# Reshaping a nanobody interface with a bacterial HNH endonuclease

The starting design is a nanobody (VHH) modelled against a largely helical surface of a bacterial HNH endonuclease. The target sequence may represent a single domain of the enzyme.

Target: MAAWLYDKYPYIKSYLDKPKSLEELQRNVGKLEKGYEVHHIVEQTSAERDGYSREDIDAPDNLVRIPTLKHWEITGWYMAPRKDYSGLSPREYLRGKSWDVRRKVGLDALRKFEVLKP

Starting design: QVQLVESGGGPVEAGGSLRLSCAASGRTSSIGLMAWFRQAPGKEREFLSVLFWRSGFTSIADSVKGRFTMSRDPAKITVYLQMNGLKPEDTAVYYCAAASRGSSDPDDPFGVFGDWGQGTQVTVSS

Predicted complex (target, then binder):
Amino acid sequence: MAAWLYDKYPYIKSYLDKPKSLEELQRNVGKLEKGYEVHHIVEQTSAERDGYSREDIDAPDNLVRIPTLKHWEITGWYMAPRKDYSGLSPREYLRGKSWDVRRKVGLDALRKFEVLKP
Amino acid sequence: QVQLVESGGGPVEAGGSLRLSCAASGRTSSIGLMAWFRQAPGKEREFLSVLFWRSGFTSIADSVKGRFTMSRDPAKITVYLQMNGLKPEDTAVYYCAAASRGSSDPDDPFGVFGDWGQGTQVTVSS
């Protein structure tokens, strides 16, 4: 049996999850399970850079538990130039933007990567 | 629900190259992963590579890293396996497989792959 496949199985399994409601993703934040990790809806790097407090960034309504590999895909999405953002990365587009704009972008990313239900 | 058709196999001399294709049809909108496996006579099925459909990211088994490359054509729901530097020990039936979102159950990692092609034979002569 391929040892690589057994080692990676929890991450493959979680990657195949059907999209979930926001309520379910948030309810699951306290559940420790291999293949999942806690993810910020409003992306923490850009929010912290623009002076939002740690209390707001880490508030329960800004946290979800998502598949680990989806977190990495979304992180990569935030860093790459995008046509939808006029050639800026989403992270650079968010410079100076309101919390509500950041939250919309974060929720849109979760839908794009099929973590959050449409 | 998903039909997978492999092609591109055949005889090849040692050191040669082949490109395998796998075309998916049917209910392809739910595909989350596509993978290549192979099975030589008398051996267990061997994982070769996986492609994560949304991102295009691939992972390749160590046994073939540097020689085999997986890729996709997103317009056609088709994946490819480019095989270079072929050796007689690469002789096997090569299978394409797909895992759909919501695939469950879990004690068998191969069990997430609910759809399999019939395979294409690769025979590498010395």

Residues are numbered sequentially along each chain, without an antibody numbering scheme. The binder's Leu33 in CDR1 lies against target Ile12, Tyr15 and Leu16, while framework residue Phe47 meets target Trp4. CDR2 reaches toward target Leu69, Glu73 and Phe113. CDR3 covers target Leu5, Tyr9 and Leu16 and extends to Glu114 in a loop.

All structures and outcomes here come from computational prediction and assessment of the interface, not from measurement. Each variant is built on and compared with the baseline, the best design up to that point.

## R54L + S100R + R101L

In CDR2, Arg54 rests against target Phe113 and hydrogen bonds to the backbone of target Lys112. In CDR3, Ser100 only grazes target Leu16, and Arg101 forms a salt bridge with target Glu114. With both arginines changed to leucine and the serine to arginine, predicted affinity increases, and the variant becomes the baseline.

Leu54 now contacts target Phe113 and Glu114, Leu101 meets target Leu16, and Arg100 remains peripheral. Nonpolar packing may more than repay the lost polar interactions, although no single substitution can take the credit.

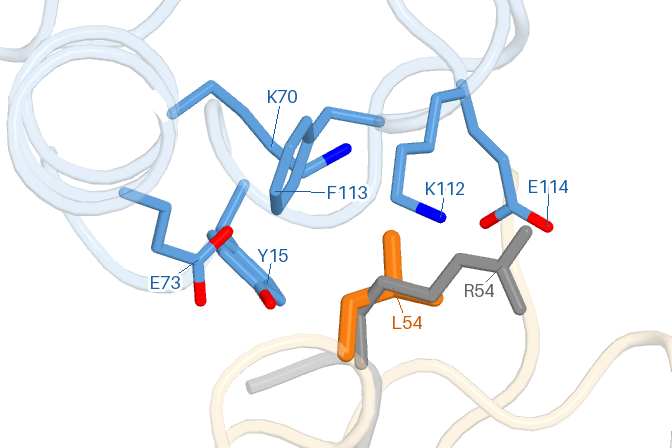
R54L, with the old side chain in gray, the new one in orange and target residues, including Lys112, Phe113 and Glu114, in blue. Here and below, any dashes link polar atoms that lie close in one sampled model; the text follows the consensus of the predictions, so the two can differ.

## P106Y

Pro106 in CDR3 makes only glancing contact with target Tyr9. Tyrosine here underperforms in silico, so proline stays. The model gives the new side chain no reliable placement, leaving the cause uncertain. Proline restricts the backbone and may help shape the loop.

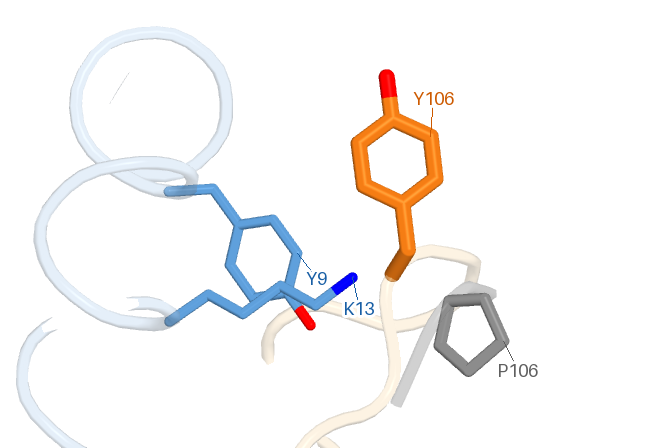
P106Y beside target Tyr9 and Lys13.

## S55E

Ser55 in CDR2 sits against target Glu73 and hydrogen bonds to it through both backbone and side chain. Substituting glutamate is predicted to destabilize the complex, and the baseline stands.

Glu55 touches target Glu73 and Phe113, but the hydrogen bonds are gone. Their loss probably explains the decline, compounded by bringing negative charges together.

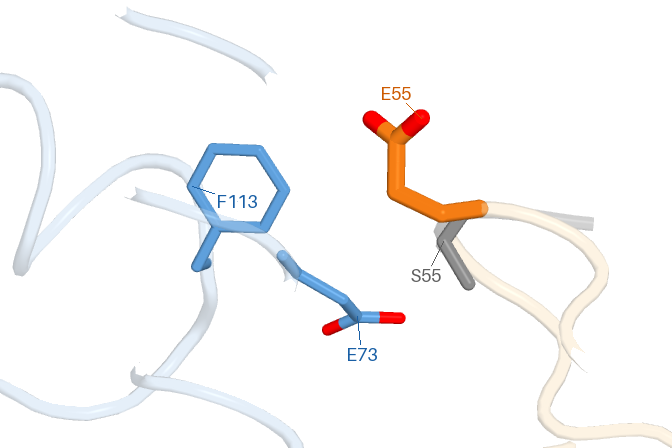
S55E with target Glu73 and Phe113.

## S55Y

Tyrosine offers a hydroxyl, like the one Ser55 presents to target Glu73, but carries it at the end of a large ring. The variant is less likely to bind, by the model, and is set aside.

Tyr55 lies against target Glu73 and Phe113, and binder Phe57 gains contact with that glutamate, yet the hydrogen bonds again disappear. Added packing seems a poor exchange for serine's close polar fit.

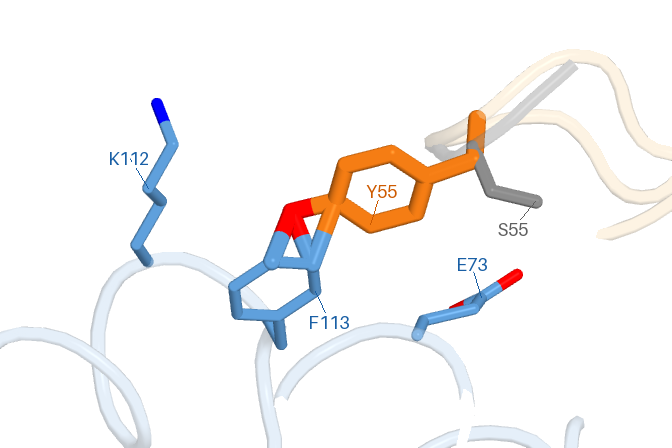
S55Y near target Glu73, Lys112 and Phe113.

## F52H

Phe52 in CDR2 nestles among target Ile12, Tyr15 and Leu69. With histidine in its place, predicted affinity decreases sharply, and the substitution is dropped.

No dependable bound arrangement emerges. A plausible explanation is that this largely nonpolar patch strips water from histidine's ring nitrogens without supplying suitable hydrogen bond partners.

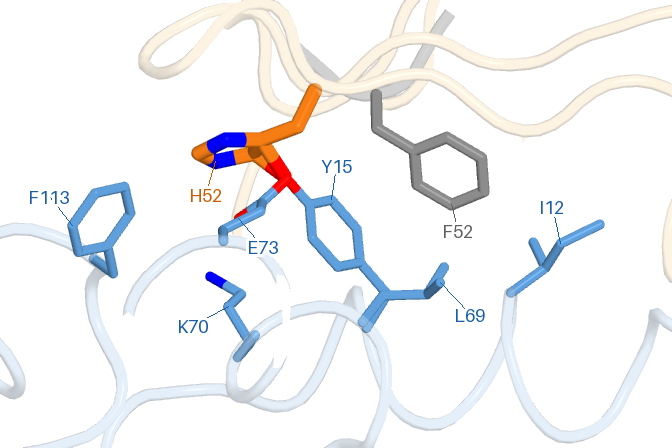
F52H among target residues including Ile12, Tyr15 and Leu69.

## F52L

Leucine replaces the same Phe52 ring, which contacts target Ile12, Tyr15 and Leu69, with a smaller, branched side chain. This variant outperforms the baseline in silico and takes its place.

Leu52 keeps target Tyr15 and Leu69, gives up Ile12 and picks up Glu73. The position evidently does not require an aromatic ring. Leucine preserves the hydrophobic character, although the contacts alone do not explain its advantage.

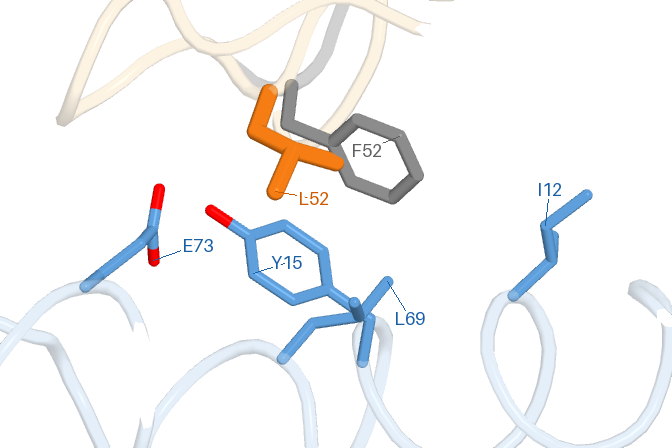
F52L with target Ile12, Tyr15, Leu69 and Glu73.

## S55F

Ser55, still hydrogen bonded to target Glu73, is changed to phenylalanine. The substitution is predicted to be very harmful, and serine is retained.

The model cannot settle on a bound geometry. Phenylalanine adds bulk and has no side chain donor for the carboxylate, so a disrupted polar fit is again the likely cause.

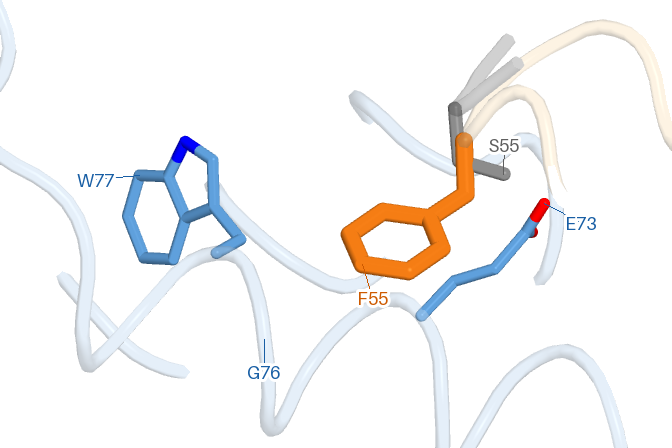
S55F near target Glu73, Gly76 and Trp77.

## V112D

Val112 in CDR3 leans on target Leu16. An aspartate here makes the design far less likely to bind, by the model, and is not kept.

Its contacts cannot be assigned with confidence. Aspartate is close to valine in size, which suggests that the difficulty lies in burying a charge against a hydrophobic surface.

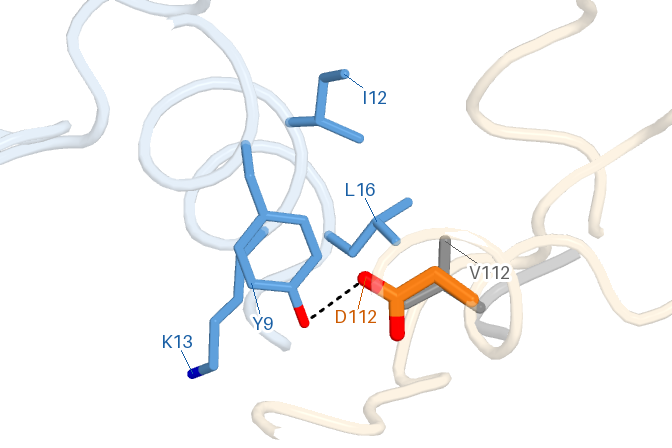
V112D with target Tyr9, Ile12, Lys13 and Leu16.

## G32L + L54I + S55Y

Gly32 in CDR1 brushes target Tyr15 and Leu16, Leu54 contacts target Phe113 and Glu114, and Ser55 bonds to target Glu73. Changing them to leucine, isoleucine and tyrosine, respectively, is predicted to destabilize the complex severely. The baseline is unchanged.

The resulting structure is too uncertain to interpret. S55Y is unfavorable alone and probably contributes, but the effects of the other substitutions cannot be separated.

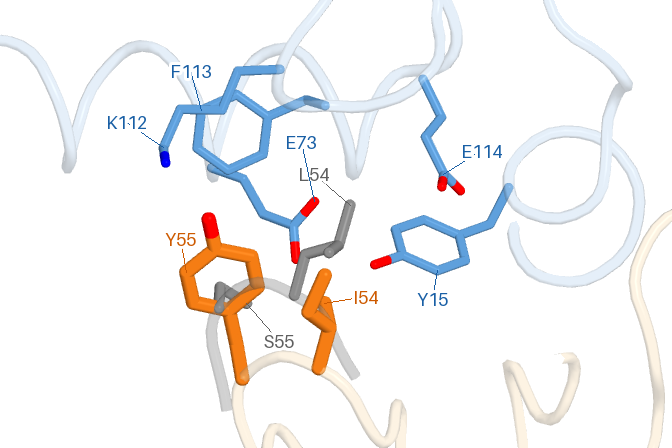
S55Y and L54I with target residues including Glu73, Phe113 and Glu114.

## G32E + S55R + P109L

This variant puts glutamate at Gly32, on the fringe of target Tyr15 and Leu16, and arginine at Ser55, the partner of target Glu73. Leucine replaces Pro109 in CDR3, which rests on target Leu5 and Tyr9. Predicted affinity decreases greatly, and none of these changes is carried forward.

No trustworthy interface is obtained. Arginine might in principle pair with the target glutamate, but any such benefit fails to rescue this combination, and the damage cannot be traced to one position.

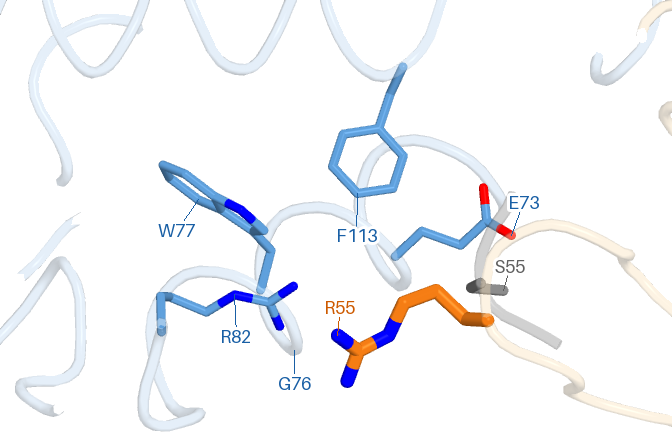
S55R near target residues including Glu73, Trp77 and Arg82.

## S29N + L52R + S55K

Ser29 in CDR1 lies just within reach of target Glu114, Leu52 contacts target Tyr15, Leu69 and Glu73, and Ser55 bonds to that same Glu73. With asparagine, arginine and lysine at these respective positions, the variant underperforms by a wide margin in silico and is discarded.

The model finds no convincing way to seat it. Placing a charge in the hydrophobic patch and removing the serine are both plausible liabilities, though neither is isolated here.

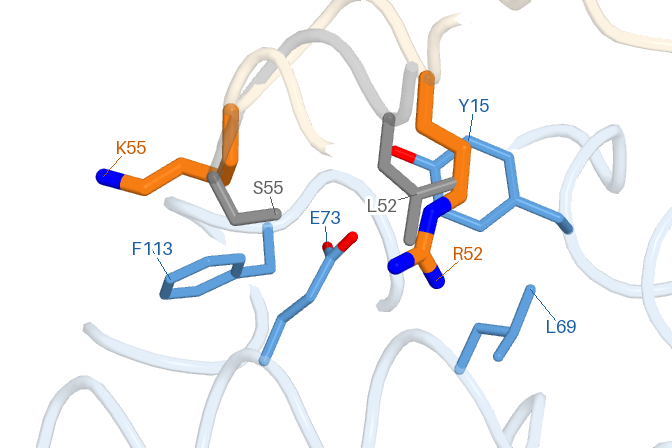
L52R and S55K with target Tyr15, Leu69, Glu73 and Phe113.

## G102N

Gly102 in CDR3 forms a backbone-to-backbone hydrogen bond with target Leu16. Asparagine at this position is predicted to be harmful, so the baseline holds.

Asn102 preserves the bond and reaches target Lys18. However, binder Leu101 and Val112 both lose target Leu16, and binder Leu54 loses target Glu114. Accommodating this polar side chain appears to cost packing elsewhere.

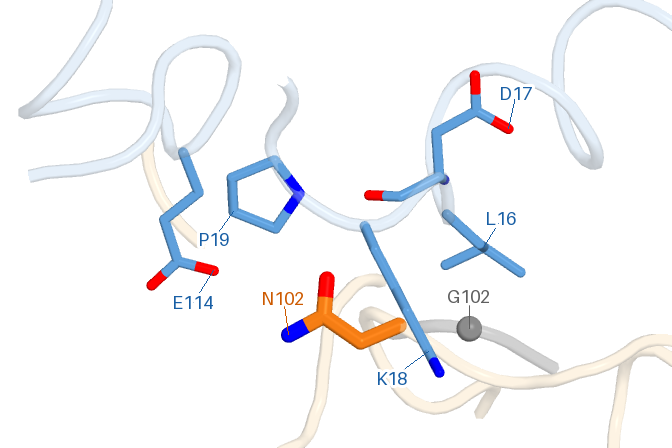
G102N beside target residues including Leu16, Asp17 and Lys18.

## G32A

Alanine adds a methyl group to Gly32, which scarcely meets target Tyr15 and Leu16. The change is predicted to stabilize the complex and enters the baseline.

Ala32 touches the same residues just as lightly, so the contacts do not account for the gain. Alanine may steady CDR1 by limiting backbone flexibility.

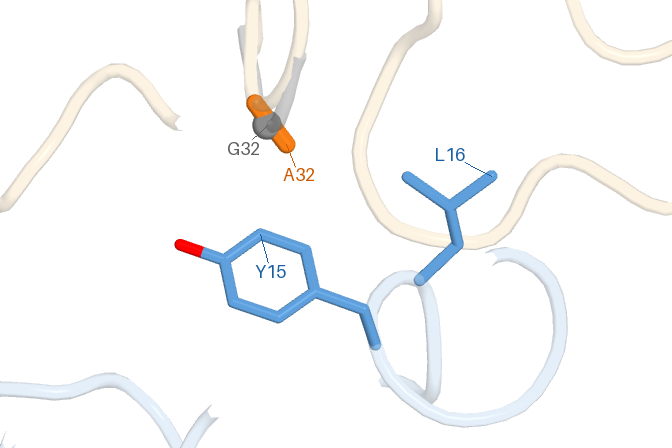
G32A with target Tyr15 and Leu16.

## G102L

Gly102, joined to target Leu16 by its backbone hydrogen bond, now becomes leucine. Predicted affinity increases, making this the new baseline.

Leu102 keeps the bond and also lays its side chain against target Leu16. Nearby, binder Leu101 contacts target Lys18, Ser103 hydrogen bonds to that lysine, and Asp105 gains packing with target Lys13. Binder Leu54 and Leu101 lose target Glu114, and binder Glu46 loses target Met1. The contrast with asparagine suggests that this position rewards a side chain that extends the hydrophobic cover over the target leucine.

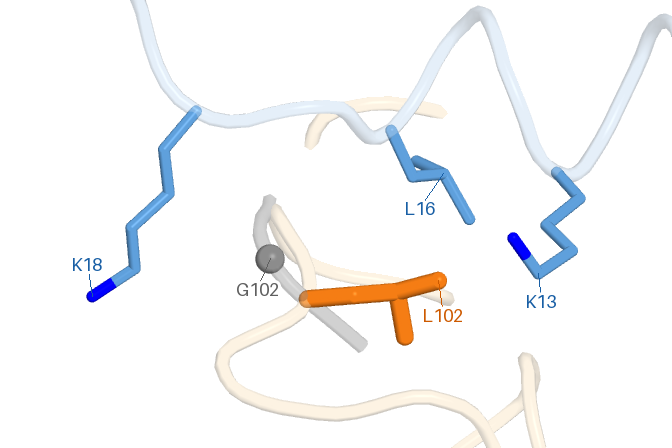
G102L with target Lys13, Leu16 and Lys18.

## D105N

Asp105 in CDR3 lies against target Lys13 and forms a salt bridge with it. Asparagine, similar in shape but neutral, underperforms in silico, and aspartate remains.

Asn105 still touches the lysine, but the salt bridge is lost. Binder Leu101 gains target Asp17 and Glu114, and binder Pro106 gains a backbone hydrogen bond to target Tyr9. Since these additions do not compensate, the charge pair probably matters.

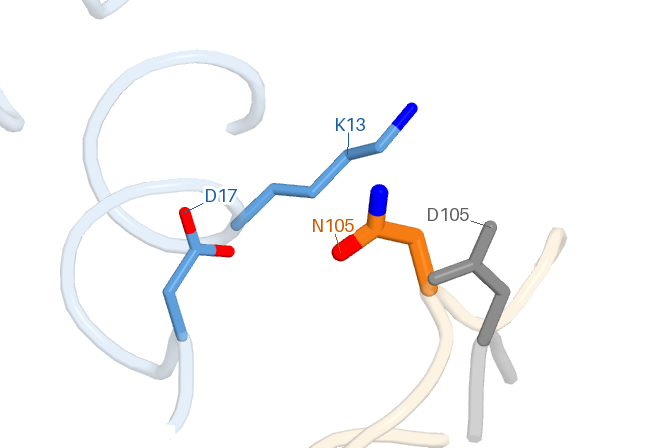
D105N near target Lys13 and Asp17.

## L52Y

Leu52, in contact with target Tyr15, Leu69 and Glu73, is replaced by tyrosine. The substitution is predicted to be helpful and is carried forward.

Tyr52 retains target Tyr15 and Leu69. Binder Val50 now meets target Ile12 and Leu101 regains target Glu114, while Leu33 loses target Tyr15 and Ser103 loses its bond to target Lys18. Unlike histidine, tyrosine offers a hydrocarbon ring with its polarity confined to the tip, which may suit this patch.

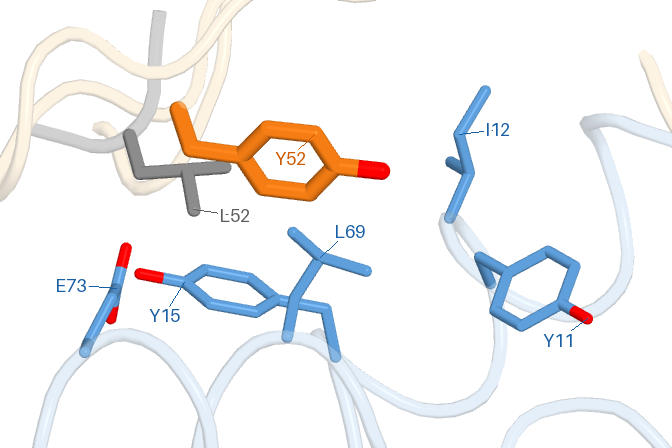
L52Y among target residues including Ile12, Tyr15, Leu69 and Glu73.

## Y52F

Removing the hydroxyl from Tyr52, which rests on target Tyr15 and Leu69, restores the original phenylalanine. By the model, the variant is less likely to bind, so tyrosine stays.

Phe52 adds contact with target Ile12. Binder Leu33 and Ser103 recover their lost interactions, and Leu102 reaches target Lys13. In the framework, however, Phe37 loses target Trp4, and Phe47 loses target Lys8 and Ile12. No hydrogen bond to the target is seen for the tyrosine hydroxyl, so its benefit may be indirect, through how the nanobody sits.

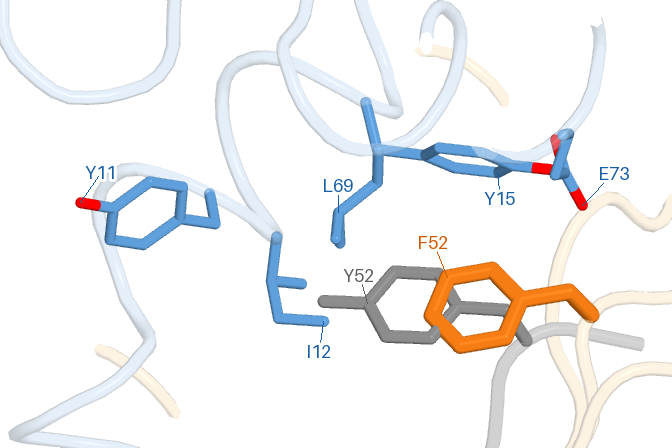
Y52F with target residues including Ile12, Tyr15 and Leu69.

## P109A

Pro109 in CDR3 fits against target Trp4, Leu5 and Tyr9. With alanine here, predicted affinity decreases steeply, and proline is kept.

Ala109 still reaches target Leu5 and Tyr9 but misses Trp4. Binder Leu33, Phe47 and Val50 all lose target Ile12, although Ser103 regains its bond to target Lys18. Such widespread losses suggest that the proline ring both supplies packing and helps position the binder along the helix.

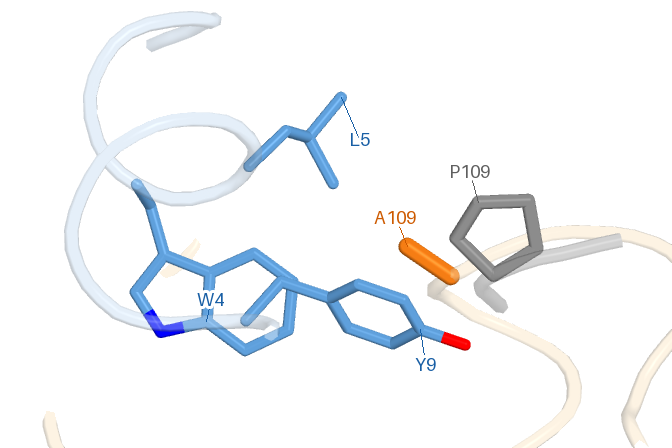
P109A with target Trp4, Leu5 and Tyr9.

## G32A + F52Y + R54L + S100R + R101L + G102L

The best design overall is the baseline established by L52Y. It far outperforms the starting design in silico, and its interface is predicted with confidence.

Final design: QVQLVESGGGPVEAGGSLRLSCAASGRTSSIALMAWFRQAPGKEREFLSVLYWLSGFTSIADSVKGRFTMSRDPAKITVYLQMNGLKPEDTAVYYCAAARLLSSDPDDPFGVFGDWGQGTQVTVSS

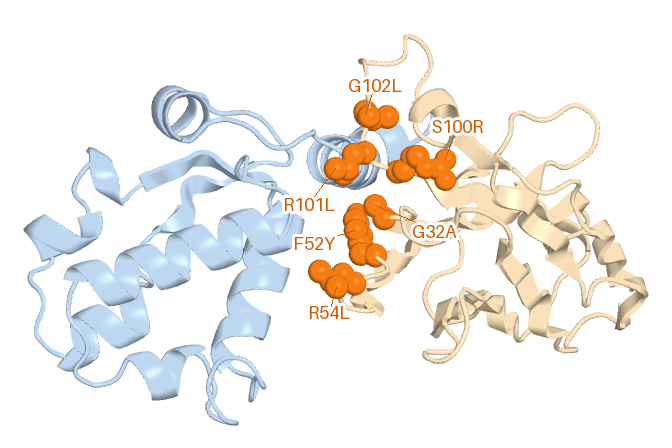
The whole final complex, with the target in pale blue, the binder in pale orange and side chains that differ from the start as orange spheres.

## What this target wants from a binder

The predictions favor broad hydrophobic coverage of the target's helical face from Trp4 to Leu16. Binder Phe37, Phe47, Pro109 and Phe110 gather around target Trp4, while binder Leu33, Phe47, Val50 and Phe113 cover target Ile12. Binder Leu33, Ala99, Leu101 and Leu102 surround target Leu16. Single substitutions support proline at binder position 109, nonpolar valine at 112, and leucine at 102 with its backbone hydrogen bond intact.

In CDR2, the predictions favor a side chain with substantial hydrophobic surface at position 52, facing target Tyr15 and Leu69, and tyrosine is the best of those tried. Leucine at 54 fits against target Phe113, though its support, like that of Leu101, comes from a combined variant. In CDR1, alanine is preferred to glycine at 32.

The favored polar contacts are specific: a small serine at binder position 55 that hydrogen bonds to target Glu73, and a negative charge at 105 opposite target Lys13. The model argues against bulky or charged replacements at 55, histidine at 52, asparagine at 102 or 105, aspartate at 112, and the tested replacements of Pro106 and Pro109. A new contact is therefore best judged together with the hydrogen bonds, charge pairs and packing it displaces.